The starting design is a minibinder that lies along the edge of a beta sheet in its target, a DUF4442 domain-containing protein from Flavobacteriales. The effects described here come from predicted structures and predicted outcomes, and real binding may differ.

Target sequence: MNPRVKDFEAIVRNPWKLRMFLISSLPMAWLAGLRVVELTDTECRVQFGYKYWVKNPFKSVYFAVLAMAAELSTGVMAMREIYKRKPGVSMLVVGLEAEFLKKASGKITFTCPCGESFREKVQLAVDSGMPQTVCCHSIGTDKSGEEVAKFKLMWSFKARSASSS

Starting binder: DRVLDLSVDEPEKVLKALQEAVDQGGIVRIQNEQDPDYLFDLLFGDDSPGPVSLVFLLFLMLMFPDFPEELKEAIGIKIVVEIKDDDN

Structure prediction before any mutation:
Amino acid sequence: MNPRVKDFEAIVRNPWKLRMFLISSLPMAWLAGLRVVELTDTECRVQFGYKYWVKNPFKSVYFAVLAMAAELSTGVMAMREIYKRKPGVSMLVVGLEAEFLKKASGKITFTCPCGESFREKVQLAVDSGMPQTVCCHSIGTDKSGEEVAKFKLMWSFKARSASSS
Amino acid sequence: DRVLDLSVDEPEKVLKALQEAVDQGGIVRIQNEQDPDYLFDLLFGDDSPGPVSLVFLLFLMLMFPDFPEELKEAIGIKIVVEIKDDDN
């Protein structure tokens, strides 16, 4: 369990702190107007509704907006576990699979329910010193609750070597 | 099935294939072909903890034609796009 979890949750729940974090760490997510609308011990929901992404000239990058929203929903759960942890832990998406089921329009919400998996695997990465992988899901739903896209993400974690610091 | 490689395929072709999957329905698989240890060393070194977005890297490679070719090849992002053949 990361002892700094509460400090991270305070950042995510403050819109200003979240925006500053995104600008410094995930600037494309900030530009896309992604918002974290729910964060619990097990679940994160990320939402966007920036209507310009579905229109020319931005239509060609709409895949990226959907993917970044899904990625952030899983990434927030991962960042909860690594925030200011000692030894430090790096995180990296090494794979992504997306299934697009229905044309997405309007406000889309991506939900990641995988918090326990991140907690377990990050702890193992710290304990073992070897990279650990989490396979997690993020489901995008429209305003009516219908699934528009299903994402599967592979996150890898590697603890920083304490002896080399 | 279309297999796309950022080191050889034109960015416009890659963007078009991704957008077709979104518009028509389909499956997109994006992955690094490199060992995670190698990628951590390449991107962070030993002392740079933090998140790296695969989607952000992909977008940089597609939108900036001056993105270093050596780095594109070293990262090794492969994309597979399967468009639904029915009329969804």

The binder's second strand pairs with the target strand running from Val94 to Phe100. Its first helix rests against target Phe63, its second covers target Leu92, and a loop follows target Met91 into a third helix beside target Glu71 and Met28. Each mutant is built on, and compared with, the running best.

Problem: Binder Arg29 forms a salt bridge with target Glu97, while binder Val52 bonds to the backbone of target Met91 and touches Leu92. Could Arg29→His + Val52→Phe give a tighter hold?

Solution: No, the predicted hold stays similar. His29 touches Glu97 without the bridge, and Phe52 keeps the backbone bond but leaves Leu92. Neither lost contact seems essential here.

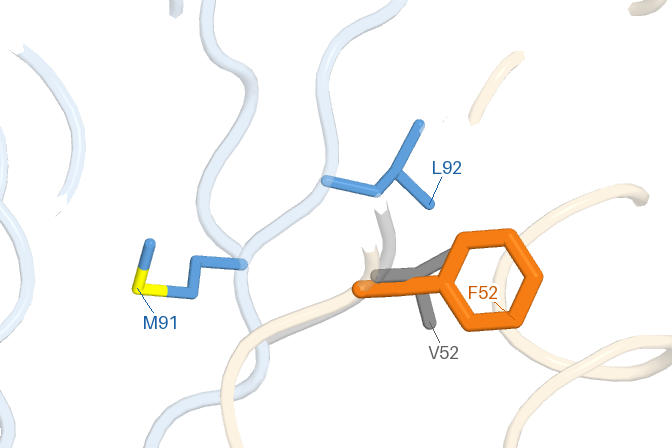
Val52→Phe beside target Met91 and Leu92, with the old side chain gray, the new one orange and the target blue. The close-ups each come from a single predicted structure, whose polar contacts are dashed; only those that persist from model to model count as bonds in the text.

Problem: Binder Gln31 only grazes target Val94 and Gly95. Is binding gained or reduced with Gln31→Lys?

Solution: Neither; it's predicted to be unchanged. Lysine is just as peripheral, so its charge probably finds no partner.

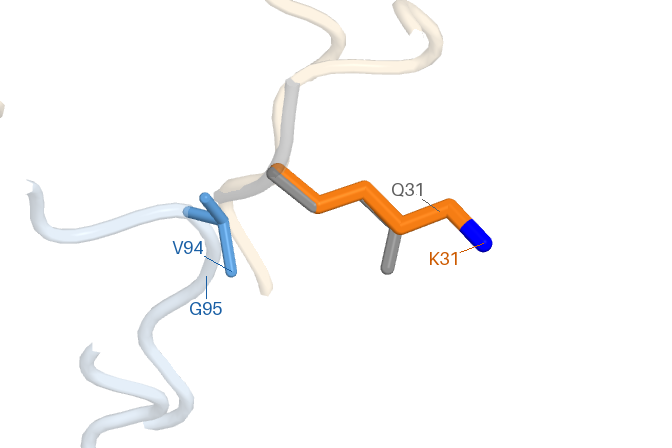
Gln31→Lys near target Val94 and Gly95.

Problem: Binder Glu69, in the fourth helix, has no stable contact with the target. What verdict would you give Glu69→Lys?

Solution: Neutral; computed binding is flat. Lys69 also stays clear, which likely explains why reversing the charge matters little.

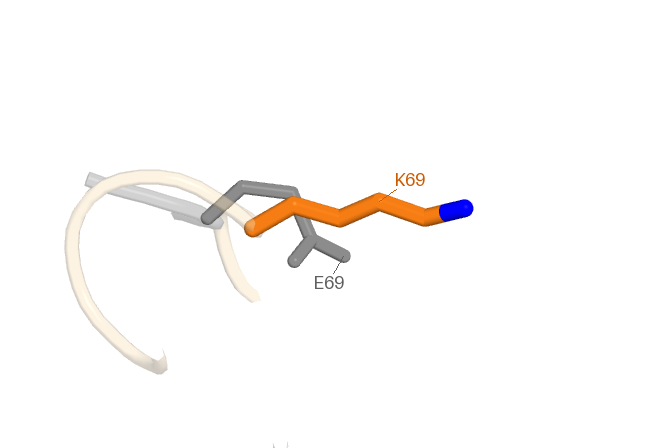
Glu69→Lys, with no target residue close enough to draw.

Problem: Binder Phe44, in the second helix, leans on target Ser90. Would Phe44→Leu be expected to raise or lower binding?

Solution: Raise it, most likely, and this becomes the running best. Leu44 only brushes target Ser90, Met91 and Leu92, but binder Gln19 gains contacts with target Tyr62 and Phe63. Perhaps a smaller side chain lets the whole binder settle better.

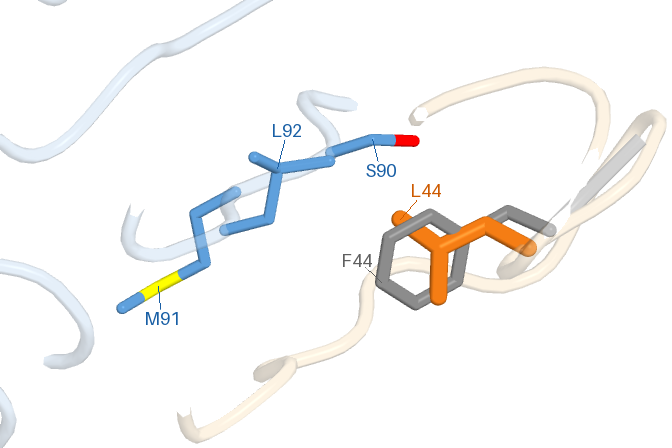
Phe44→Leu beside target Ser90, Met91 and Leu92.

Problem: Binder Pro49 now bonds to the backbone of target Met91, and binder Val52 to those of Met91 and Val93. Binder Phe56 rests on target Pro27 and Met28. Should I expect Pro49→Glu + Val52→Lys + Phe56→Glu to boost binding?

Solution: No, expect no change. Glu49 and Lys52 give up the backbone bonds, while Glu56 forms hydrogen bonds to the backbone of target Met28 and Ala29. Gains and losses may cancel.

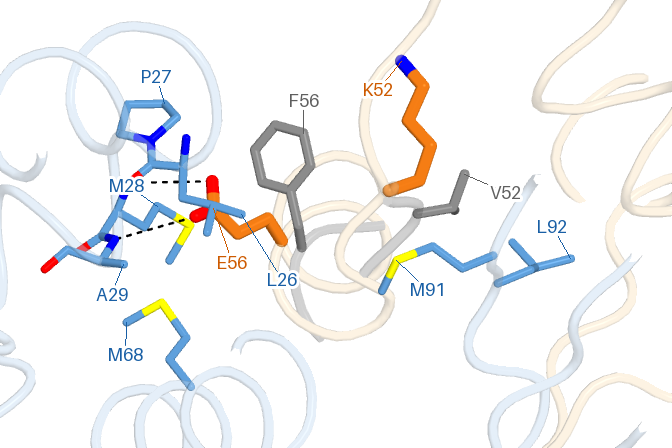
Phe56→Glu and Val52→Lys, with target Leu26 to Ala29, Met91 and Leu92.

Problem: Binder Leu18 touches target Phe63, binder Gly26 pairs with the backbone of target Phe100, and binder Gly45 makes no lasting contact. Could Leu18→Val + Gly26→Ile + Gly45→Glu tighten the hold?

Solution: No, the model gives a looser hold. Val18 still reaches Phe63 and Glu45 stays free, but Ile26 loses the Phe100 bond. A branched side chain may not fit where glycine did, though any of these changes could contribute.

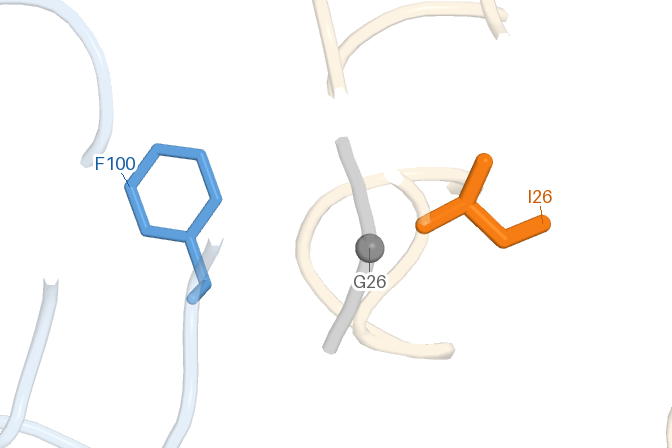
Gly26→Ile beside target Phe100.

Problem: Binder Asn32 makes a backbone bond to target Val94, and binder Phe56 lies on target Pro27 and Met28. Is binding gained or reduced with Asn32→Pro + Phe56→Glu?

Solution: Gained, by prediction, so both are carried forward. Pro32 trades the bond for packing against Val94. Glu56 again bonds to target Met28 and Ala29, whose backbone NH groups, near the start of a helix, plausibly welcome a carboxylate. Neither change is tested alone, so the credit stays with the pair.

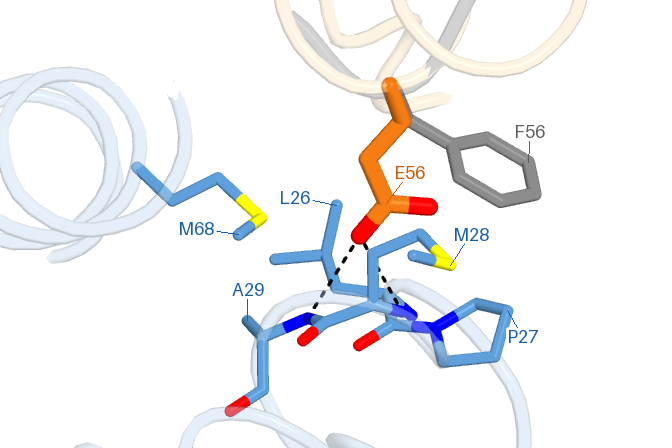
Phe56→Glu with target Leu26, Pro27, Met28 and Ala29.

Problem: Binder Phe40 covers target Ser90 to Leu92 and Ser156 to Lys158, and binder Ser53 hydrogen-bonds to target Glu71. What verdict would you give Phe40→Tyr + Ser53→Asp?

Solution: Unfavourable; modelled binding goes down. Tyr40 adds hydrogen bonds to Ser156 and Phe157 but loses some packing. Asp53 puts a negative charge beside Glu71, so repulsion is a likely contributor.

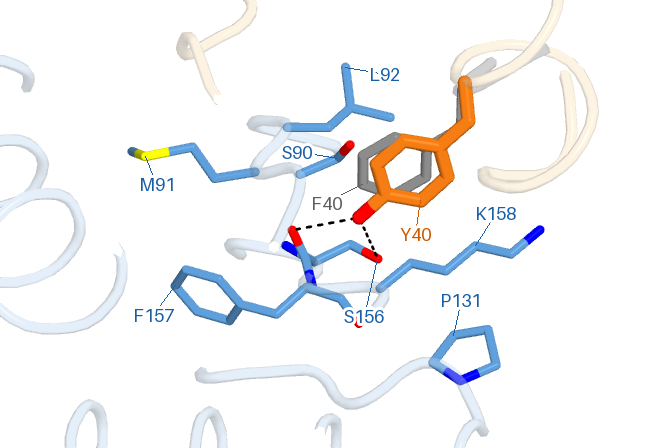
Phe40→Tyr among target Ser90 to Leu92 and Ser156 to Lys158.

Problem: Binder Val28 nestles against target Phe63 and Phe100, and binder Leu54 against target Val93 and Gly95. Would Val28→Ala + Leu54→Val be expected to raise or lower binding?

Solution: Lower it, most likely. Backbone bonds survive, but Ala28 reaches neither ring and Val54 falls short of Gly95. The shorter side chains probably leave hydrophobic space unfilled.

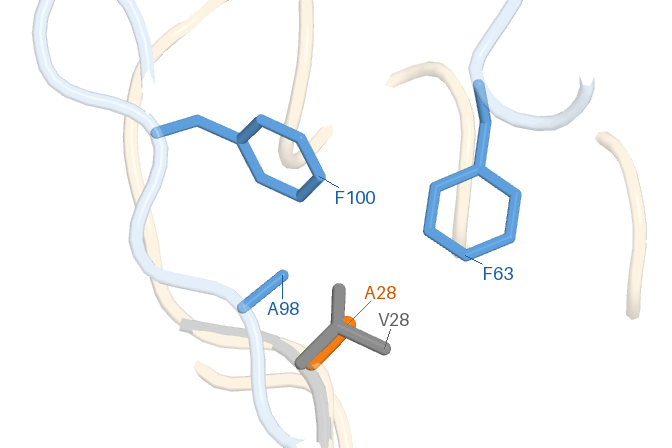
Val28→Ala with target Phe63, Ala98 and Phe100.

Problem: Binder Leu15 skims target Ser60, binder Phe40 spans the sheet around target Leu92, and binder Val55 meets target Ala67, Met68 and Glu71. Should I expect Leu15→Asn + Phe40→Leu + Val55→Met to boost binding?

Solution: No, expect a decline. Asn15 remains marginal and Met55 extends to target Leu96, but Leu40 retains only Leu92. Losing the ring's broad coverage is a plausible cause, though it isn't isolated.

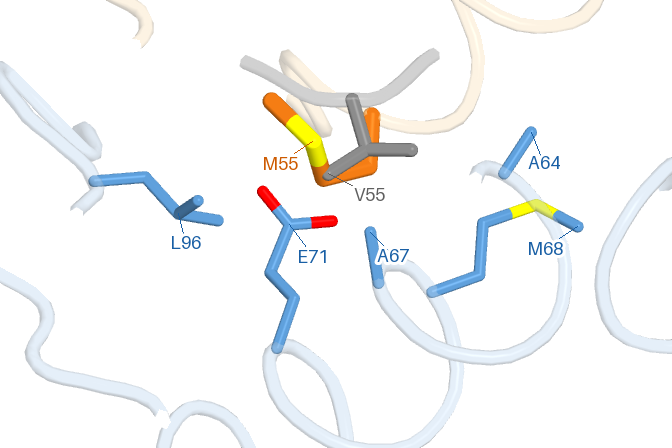
Val55→Met with target Ala67, Met68, Glu71 and Leu96.

Problem: Binder Leu18 sits on target Phe63, and binder Phe59 on target Ala64. Could Leu18→Met + Phe59→Asp give a tighter hold?

Solution: No, the computed hold stays similar. Met18 keeps the Phe63 contact, and Asp59 touches target Met28 instead of Ala64. A ring at binder position 59 appears dispensable here.

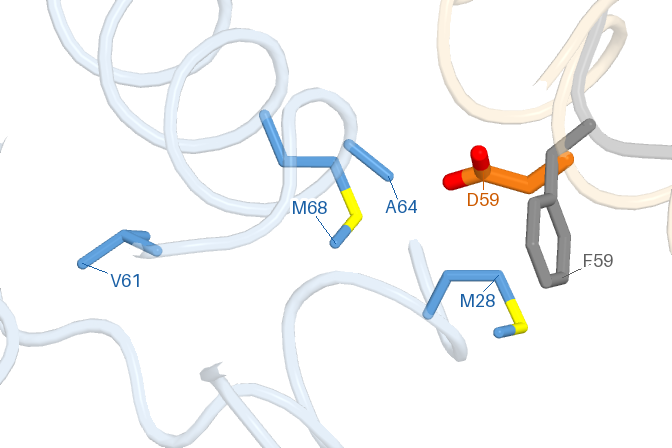
Phe59→Asp near target Met28, Val61, Ala64 and Met68.

Problem: Binder Leu39 touches target Leu92, binder Pro49 bonds to target Met91, and binder Glu56 bonds to target Met28 and Ala29. Is binding gained or reduced with Leu39→Tyr + Pro49→Lys + Glu56→Tyr?

Solution: Greatly reduced, in the prediction. The model cannot place this mutant reliably, so there are no new contacts to interpret. Added bulk and the lost carboxylate are possible causes.

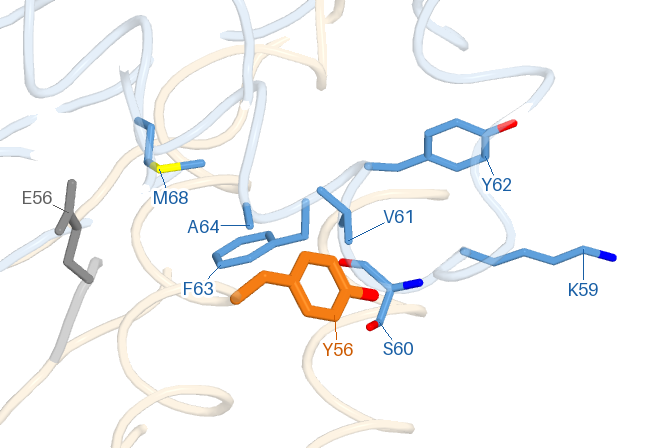
Glu56→Tyr laid onto the earlier design's pose, with target Lys59 to Ala64 and Met68.

Problem: Binder Gln19 now only brushes target Lys59, Ser60, Tyr62 and Phe63. Binder Gln34 has no persistent contact, and binder Pro51 touches target Met79, Met91 and Trp155. What verdict would you give Gln19→Glu + Gln34→Arg + Pro51→Ser?

Solution: Favourable; predicted binding goes up, and all three join the running best. Glu19 packs against target Val61 and Tyr62 and bonds to the backbone of Tyr62 and Phe63, another helix start suited to a carboxylate. Arg34 stays free. Ser51 keeps only Met91, while binder Gly50 takes over the loop's bonds to target Ser90 and Met91. The individual contributions cannot be separated.

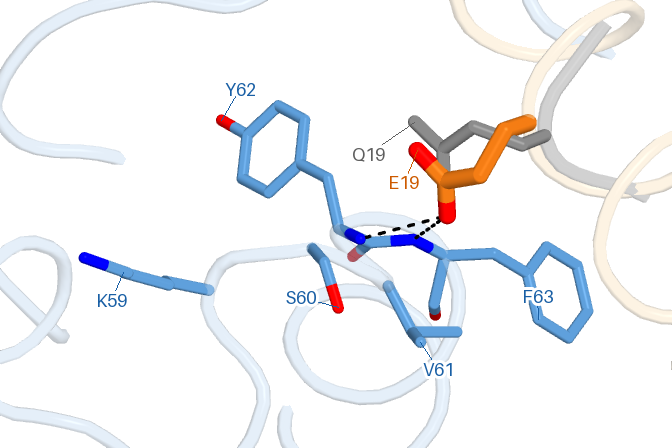
Gln19→Glu alongside target Lys59 to Phe63.

Problem: Binder Ile27 lies against target Glu97 and Glu99, while binder Val52 pairs with target Met91 and Val93 and touches Leu92. Would Ile27→Leu + Val52→Leu be expected to raise or lower binding?

Solution: Lower it, most likely. Leu27 leaves Glu97, which also loses its salt bridge to binder Arg29, and Leu52 keeps only the Met91 bond. Isoleucine and valine branch close to the backbone, favouring extended shapes that may suit this pairing.

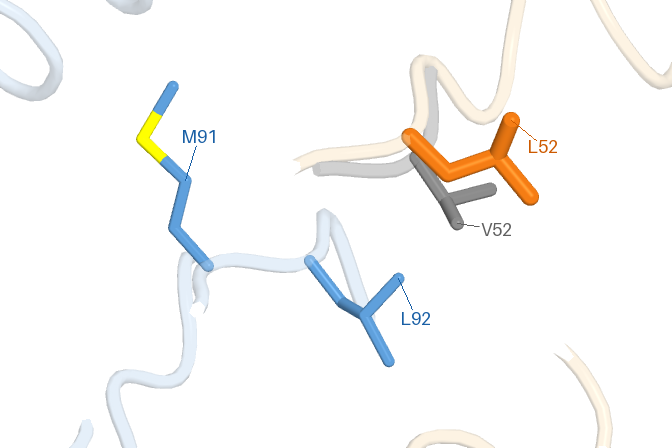
Val52→Leu beside target Met91 and Leu92.

Problem: Binder Leu44 lightly touches target Ser90, Met91 and Leu92. Should I expect Leu44→Val to boost binding?

Solution: No, expect no change. Val44 just grazes Ser90, fitting the idea that this position benefits more from shedding the ring than from making contacts.

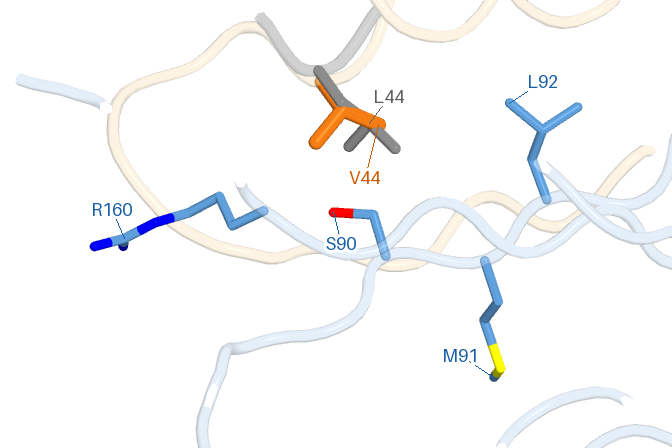
Leu44→Val near target Ser90, Met91, Leu92 and Arg160.

Problem: Binder Asp41 sits at the fringe of target Lys158, and binder Phe59 now meets target Met28, Phe63 and Ala64. Could Asp41→Arg + Phe59→Trp tighten the hold?

Solution: No, a looser hold is predicted. Arg41 makes no stable contact, and Trp59 loses Phe63. Since aspartate was tolerated at binder position 59, excess bulk or the positive charge near Lys158 seems likelier than lost packing.

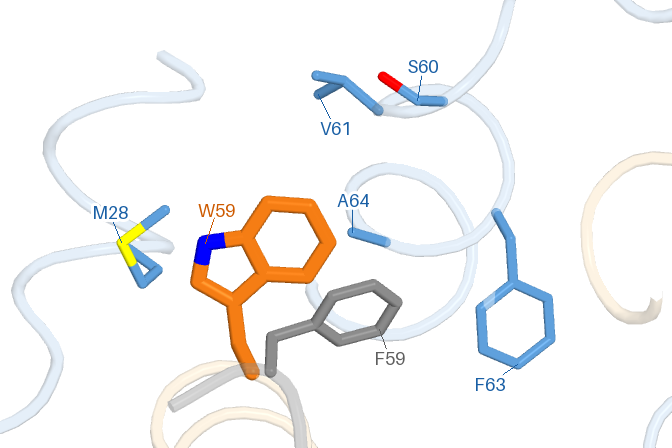
Phe59→Trp with target Met28, Phe63 and Ala64.

Problem: Binder Val52 bonds to the backbone of target Met91 and Val93 and rests on Leu92. Is binding gained or reduced with Val52→Lys?

Solution: Reduced, according to the model. Lys52 keeps Met91 and Leu92 but, like leucine, drops the Val93 bond, which likely matters. Lysine's earlier neutral showing may have been cushioned by Glu56, and phenylalanine's came before that bond had formed.

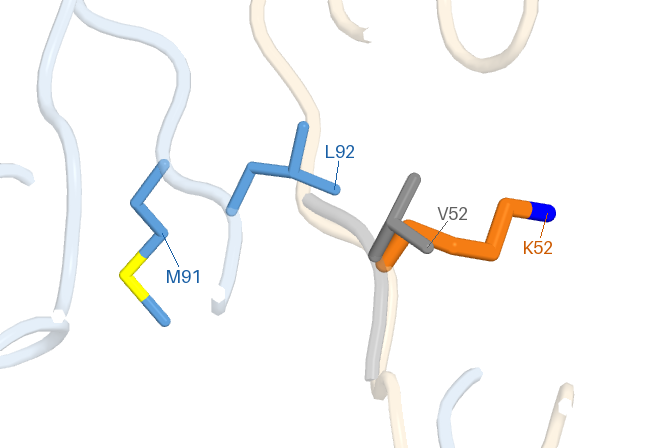
Val52→Lys beside target Met91 and Leu92.

The overall best carries Gln19→Glu + Asn32→Pro + Gln34→Arg + Phe44→Leu + Pro51→Ser + Phe56→Glu. It is predicted to bind far better than the starting design, with a confidently modelled interface.

Final binder: DRVLDLSVDEPEKVLKALEEAVDQGGIVRIQPERDPDYLFDLLLGDDSPGSVSLVELLFLMLMFPDFPEELKEAIGIKIVVEIKDDDN

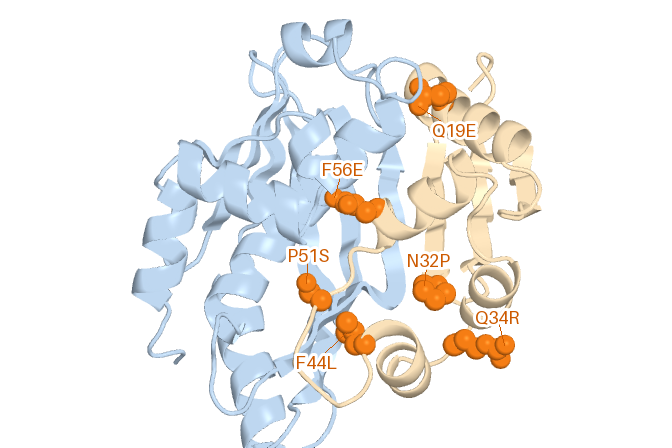
The final complex, with the target pale blue, the binder pale orange and the changed side chains as orange spheres.

So what does this target want? The predictions favour backbone pairing along its exposed strands, through binder positions 26, 28, 30, 50 and 52, with glycine at 26 and valine at 52. They also favour well-filled hydrophobic contacts: binder Val28 against target Phe63 and Phe100, binder Phe40 across the sheet at target Leu92, and binder Leu54 over target Val93 and Gly95. Glutamates at binder positions 19 and 56 suit the backbone at the starts of target helices, and a modest aliphatic side chain suits 44.

The predictions lean against shrinking those hydrophobic anchors, adding bulk at binder positions 26, 44 or 59, and placing like charges beside target Glu71 or Lys158. Most of these preferences come from combined changes; the clearest single-change evidence favours leucine over phenylalanine at 44 and valine over lysine at 52.